Interviewer: What is the target, and where does the binder sit on it?

Designer: It is a bacterial RidA family protein. The binder, a nanobody, sits on a surface made mostly of loops and rich in proline. Every structure and binding effect here is computed, not measured.

Interviewer: The target sequence is: MPRDIIYTPKAAKPPPMYSQAVRAAGLVFVSGTAPTDPETGQFVGSTVQEQTRQCLTNIAAILEAAGSAMDKIVSVTIVLADEDDFAGMNEEYLRWFPANPPARQGAKLPARVPGLKVSIAAIAEA

The starting nanobody is: QVQLQESGGGLVQPGGSLRLSCAASGDNFSLYDVGWYRQAPGHQRELVAVKATNGFTYYTESVKGRFTISRDNARKMVYLQMNSLKPEDTAVYYCNAVEWKYGPFVGQYKHYWGQGTQVTVSS

Predicted complex (target, then binder):
């Protein structure tokens, strides 16, 4: 069963070590997605809410390129730089998953990255 | 840091071919994704093709099957073979390289651009 590499210029470019997403086994596996503006290559926003919105915006574009959608997400991984940002991340997150939310897990970044507050990965039905 | 210089543009008749070249100088060329963009008068710059270091290749829909991007890491060169050219391919073509600034889970990056080379398709 061949794997499809997903790429769209409407989301942040992936570095050479991974793809934006891979479609395989009836699913779309979206890599950890930073709050990066695809045009500038820079993080968008100074708050965790703004960064969560940009991460999810990038994921939405990647899923569209894969023939999927945000409402087909079954699993989400949230990575936060600071646990004090949990509430602010959830504030924006709930706007995107108002009903039948996906499974979710979380982690904390092992090291500081200047300006980065949140990164999000997802698995969706194809 | 990388500096990019395009060549190979020119005037060609519809249905013709051109090969654009881009010479890179500087460090770490093999680690950058490379690509071509184009900008027609009165239009925004648009992505044409990408060639990643891992072999991944992307083409915008309007050039699929007609254009081929390639790279030669040893010579620090990027190429765009453009076949079956159409008047709507008329534009300034820019070589592009993308450098990532921080670790494998951080998506910040910087674009480097060449000066551009004019491609004109008309009889």

Numbering runs sequentially along each chain, with no antibody scheme. Round one is F56I in the nanobody's CDR2, where phenylalanine rests against target I5 and Y7. What happens?

Designer: Predicted affinity is about unchanged, so the starting design remains the incumbent, the best so far. Isoleucine touches the same residues, and binder W100 picks up target K13. An aromatic ring seems unnecessary here.

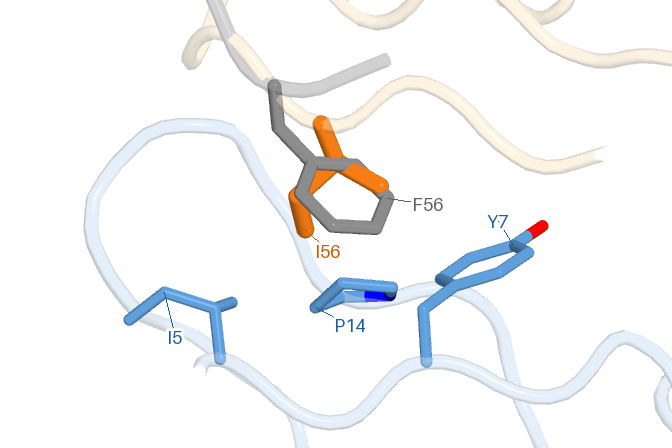
F56I is shown near target I5, Y7 and P14, with the old side chain gray, the new one orange and target residues blue. Dashes in these pictures mark polar contacts in a single prediction; a bond that most other predictions lack is treated as absent in the text.

Interviewer: Round two is Y109W in CDR3. The tyrosine lies against target A12, K13, T36 and G41, and its hydroxyl hydrogen-bonds to the backbone of K13 and P38. How does tryptophan fare?

Designer: It comes out far behind in the prediction, with no reliable bound structure. Tryptophan is bulkier and lacks the hydroxyl, so it probably cannot reproduce that fit.

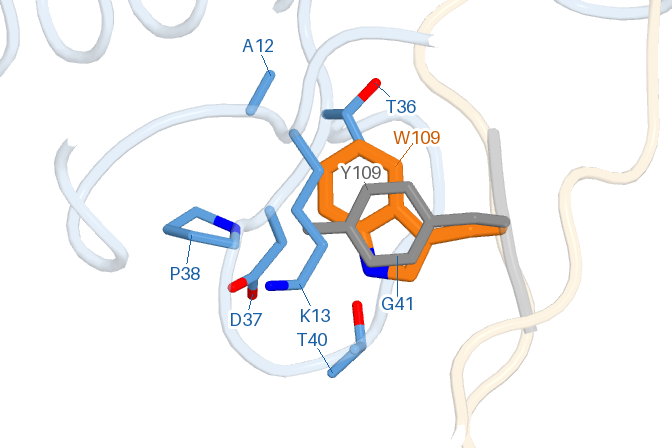
Y109W is shown among target A12, K13, T36, P38 and G41.

Interviewer: What about W100L, where the CDR3 tryptophan lies along target P14, P15 and P16?

Designer: That edit is expected to hurt. The new contacts are too uncertain to describe, but proline rings stack well on aromatic faces, and leucine plausibly covers this stretch less well.

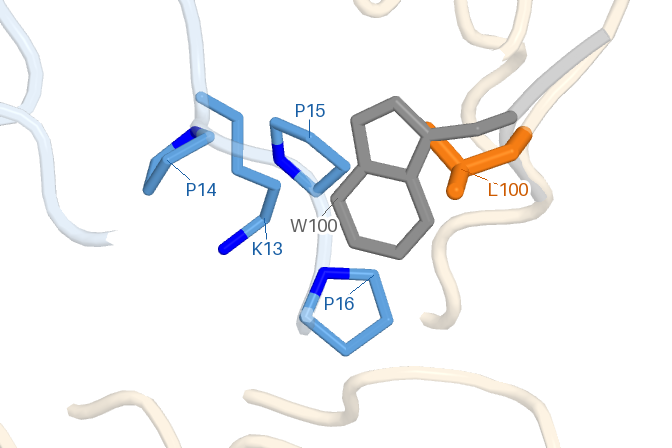
W100L appears beside target K13, P14, P15 and P16.

Interviewer: Round four is Y58W in CDR2, at a tyrosine touching target Y7 and P9. What is the result?

Designer: Predicted affinity rises, and this becomes the incumbent. Tryptophan keeps both partners, and its broader ring may cover them better. Elsewhere, binder W100 gains contact with target K13, while binder V106 and Q108 lose their packing against target F43 and Q42, respectively.

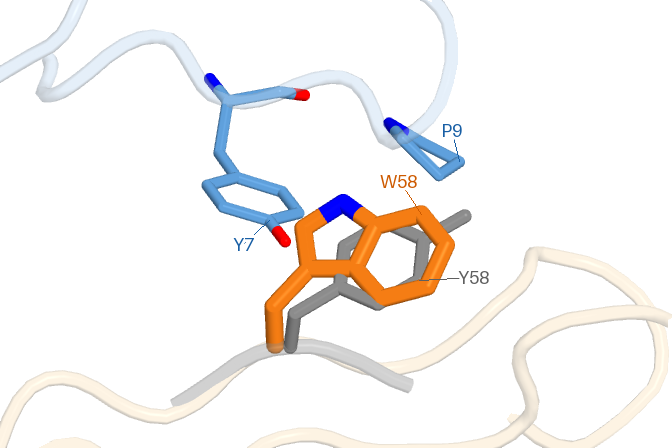
Y58W is drawn with target Y7 and P9.

Interviewer: Round five combines F56E, F105L and V106I. F56 contacts target I5 and Y7, while in CDR3, F105 has no consistent partner and V106 grazes target A34. How do they do?

Designer: The predicted effect is strongly negative, and the binder's placement becomes uncertain. Putting a charge against a hydrophobic patch could be costly, though the three edits cannot be separated.

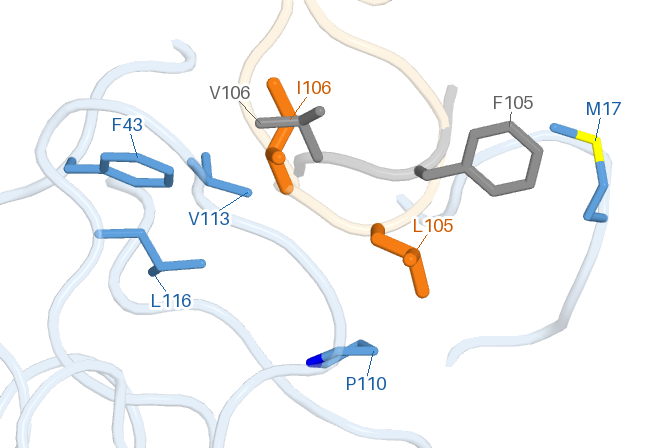
V106I and F105L are shown near target M17, F43 and V113.

Interviewer: And W58M with Q108V? W58 covers target Y7 and P9, and Q108 in CDR3 hydrogen-bonds to target Q42 and leans on F43.

Designer: Predicted affinity falls sharply, and no dependable complex emerges. The pair removes a broad ring and a hydrogen-bonding amide, and either loss might matter.

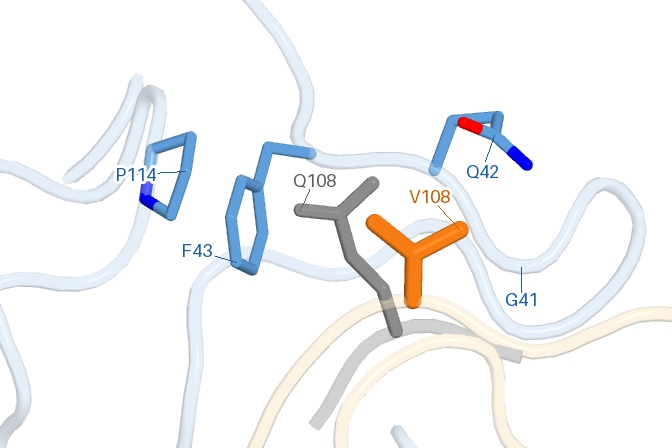
Q108V appears with target G41, Q42, F43 and P114.

Interviewer: Round seven pairs T53I in CDR2 with P104F in CDR3. T53 only brushes target P16, and P104 holds no lasting contact in the incumbent. What follows?

Designer: The pair comes out ahead in the prediction and is carried forward. F104 settles against target P16 and M17, while I53 finds no regular partner. Binder D33 gains a salt bridge to target K13, and binder H111 a hydrogen bond to the target's P38 backbone. Some contacts go, including binder W100 with target P16 and binder Q108's bond to target Q42. The new ring on a nonpolar surface is a plausible cause, but neither edit is tested alone.

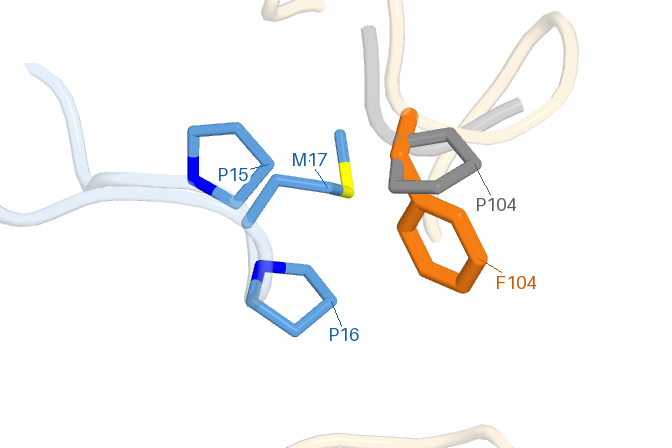
P104F is shown beside target P15, P16 and M17.

Interviewer: Next is Q108Y, at a glutamine that now just rests on target F43. What does it do?

Designer: It is expected to hurt. Tyrosine hydrogen-bonds to target Q42 and contacts both Q42 and F43, and binder Y102 reaches target V113 and P114. However, the binder loses D33's salt bridge and H111's backbone bond, which may outweigh those gains.

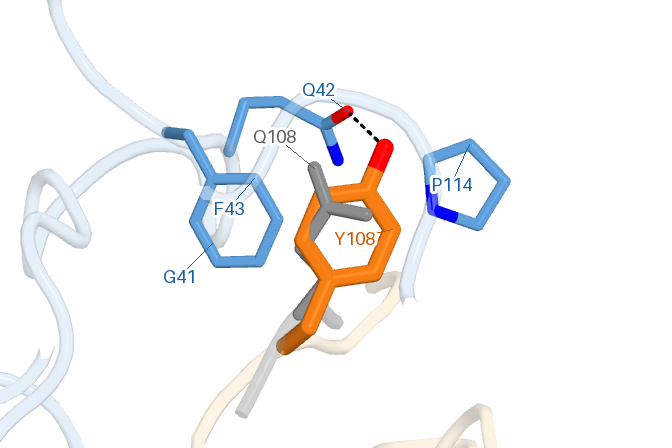
Q108Y is drawn near target G41, Q42, F43 and P114.

Interviewer: Round nine brings F56M, F104W and Y109F. F56 touches target I5 and Y7, F104 touches P16 and M17, and Y109 bonds to the backbone of K13 and P38. Where does that land?

Designer: Far behind the incumbent in the prediction, without a trustworthy structure. Phenylalanine lacks the hydroxyl that makes Y109's side-chain bonds, which is one likely cost, although the other edits could contribute.

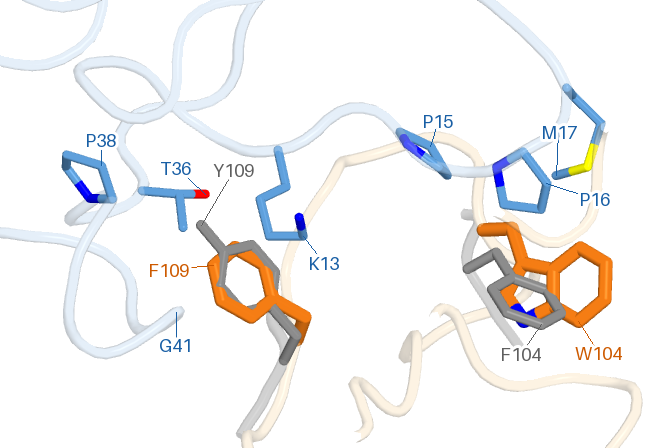
Y109F and F104W appear with target K13, P16, M17, T36 and P38.

Interviewer: Round ten combines A52T, F56I and H111R. A52 in CDR2 has no stable contact, F56 lies on target I5 and Y7, and H111 in CDR3 bonds to the target's P38 backbone. What happens?

Designer: The predicted effect is positive, and all three enter the incumbent. T52 and I56 both touch target Y7, though the I5 contact goes. R111 hydrogen-bonds to the backbone of both P38 and E39, perhaps because arginine is longer and offers more donors. Binder Y37 and Q108 also gain bonds to target E39 and Q42, respectively. This round alone cannot divide the credit.

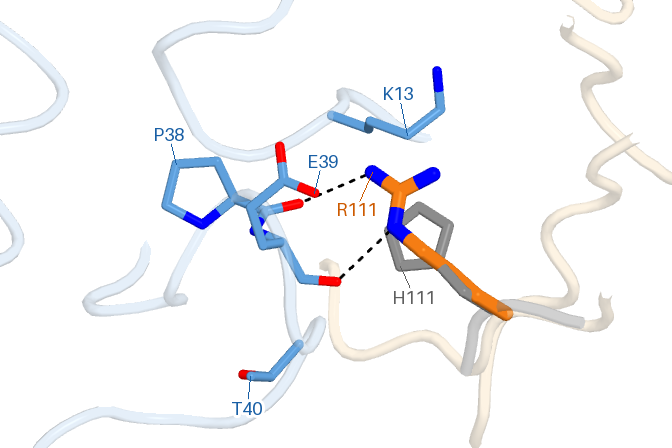
H111R is shown with target K13, P38, E39 and T40.

Interviewer: What about I53R, F105I and V106L? In this incumbent, I53 sits against target P16, F105 skims M17 and V113, and V106 contacts V113.

Designer: Predicted affinity falls. R53 still meets target P16, but binder N54 stops packing there. I105 only grazes target V113, as L106 does F43 and V113. Looser packing may explain it, though no single edit can be blamed.

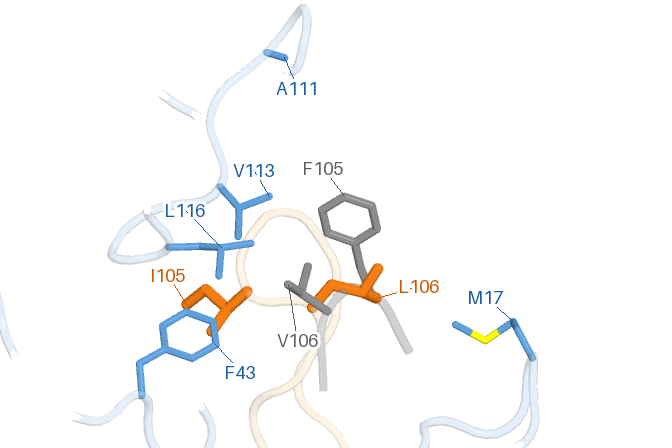
V106L and F105I are drawn near target M17, F43 and V113.

Interviewer: Round twelve is R111H, restoring histidine where arginine bonds to the backbone of target P38 and E39. How does it compare?

Designer: The reversal is expected to hurt a great deal. Histidine keeps only the E39 backbone bond, and binder Y37 loses its bond to E39. This isolates arginine's value in the incumbent, which probably comes from holding both backbone sites.

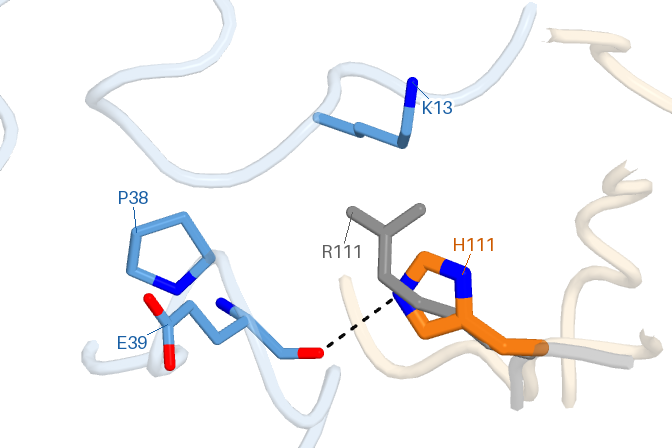
R111H appears beside target K13, P38 and E39.

Interviewer: Then come N54W, W58I and Y109S. N54 bonds to the target's P16 backbone, W58 covers target Y7 and P9, and Y109 nestles among target K13, T36, P38 and G41. What is the effect?

Designer: Predicted affinity falls steeply, and the contacts cannot be read with confidence. Two aromatic side chains shrink while a small polar one becomes bulky, so several parts of the interface may suffer together.

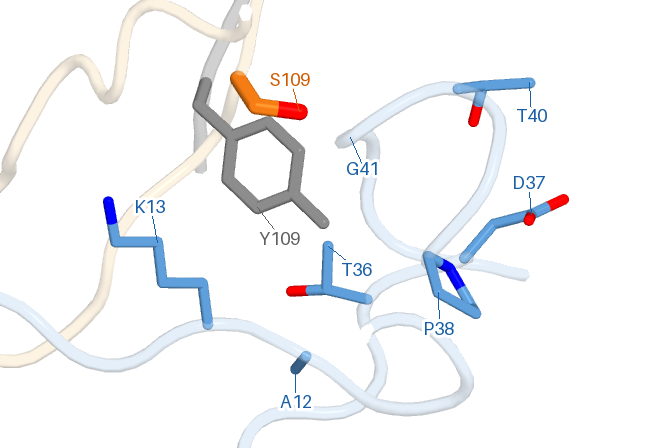
Y109S is shown among target K13, T36, P38 and G41.

Interviewer: How does R111Y fare, again replacing the arginine that bonds to target P38 and E39?

Designer: It comes out behind in the prediction. Tyrosine lies against target K13, E39 and T40 and keeps the P38 backbone bond. But the bond to E39 goes, as do binder Y37's bond and D33's salt bridge. Added packing apparently does not replace that polar network.

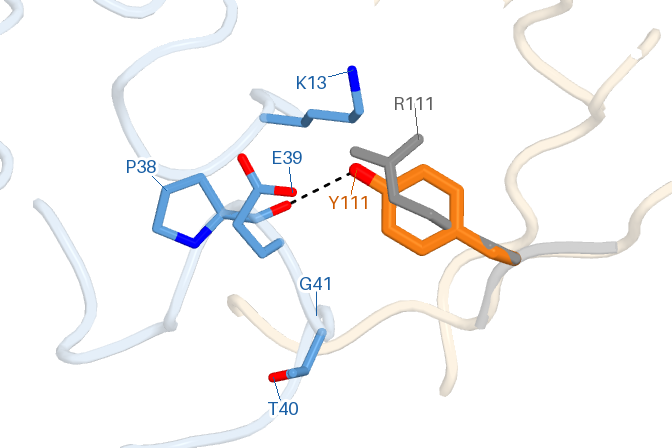
R111Y is drawn with target K13, P38, E39 and T40.

Interviewer: Round fifteen is I53L, F104S and R111S. I53 touches target P16, F104 spans P15, P16 and M17, and R111 holds the P38 and E39 backbone. What results?

Designer: The predicted effect is large and negative. Neither serine keeps a steady contact, L53 only brushes target P16, and the links from binder D33 and Y37 weaken again through loss of the salt bridge and hydrogen bond. The serines are probably too short, though each edit's share is unknown.

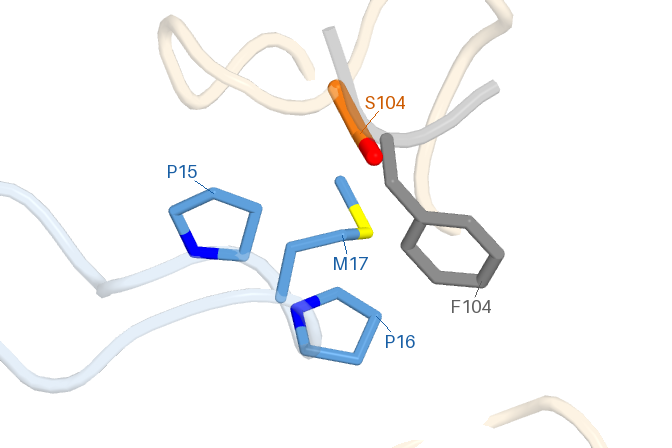
F104S appears near target P15, P16 and M17.

Interviewer: Which design is best overall?

Designer: The incumbent from round ten, which comes out far ahead of the start in the prediction. It carries A52T, T53I, F56I, Y58W, P104F and H111R, and its sequence is: QVQLQESGGGLVQPGGSLRLSCAASGDNFSLYDVGWYRQAPGHQRELVAVKTINGITWYTESVKGRFTISRDNARKMVYLQMNSLKPEDTAVYYCNAVEWKYGFFVGQYKRYWGQGTQVTVSS

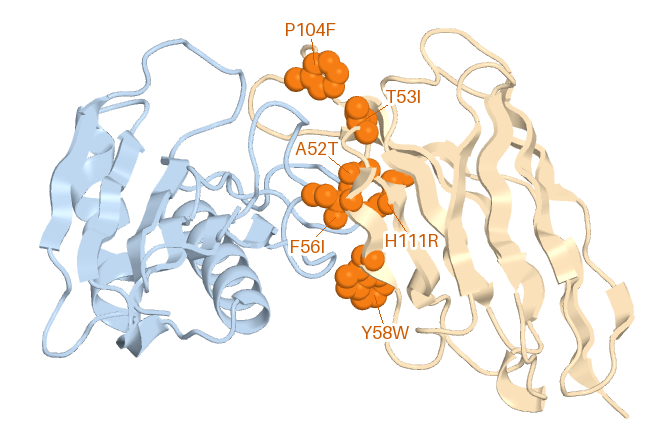
The whole final complex is shown with the target pale blue, the binder pale orange and the side chains that differ from the start as orange spheres.

Interviewer: So what does this target want from a binder?

Designer: The predictions favor aromatic faces against its prolines: binder W58 on target Y7 and P9, W100 on K13 through P15, and probably F104 on P15 through M17. Binder position 56 accepts either phenylalanine or isoleucine beside target Y7.

They also favor hydrogen bonds to exposed loop backbone, from tyrosine at binder position 109 to target K13 and P38, and from arginine at 111 to P38 and E39. Binder D33's salt bridge to target K13 and Y37's bond to E39 accompany that arrangement.

They argue against leucine at 100, tyrosine at 108, and trading R111 for histidine or tyrosine. Every design that replaces Y109 falls far behind, though only tryptophan is tested alone. Extra local contact is not expected to help when it comes at the cost of the surrounding polar bonds.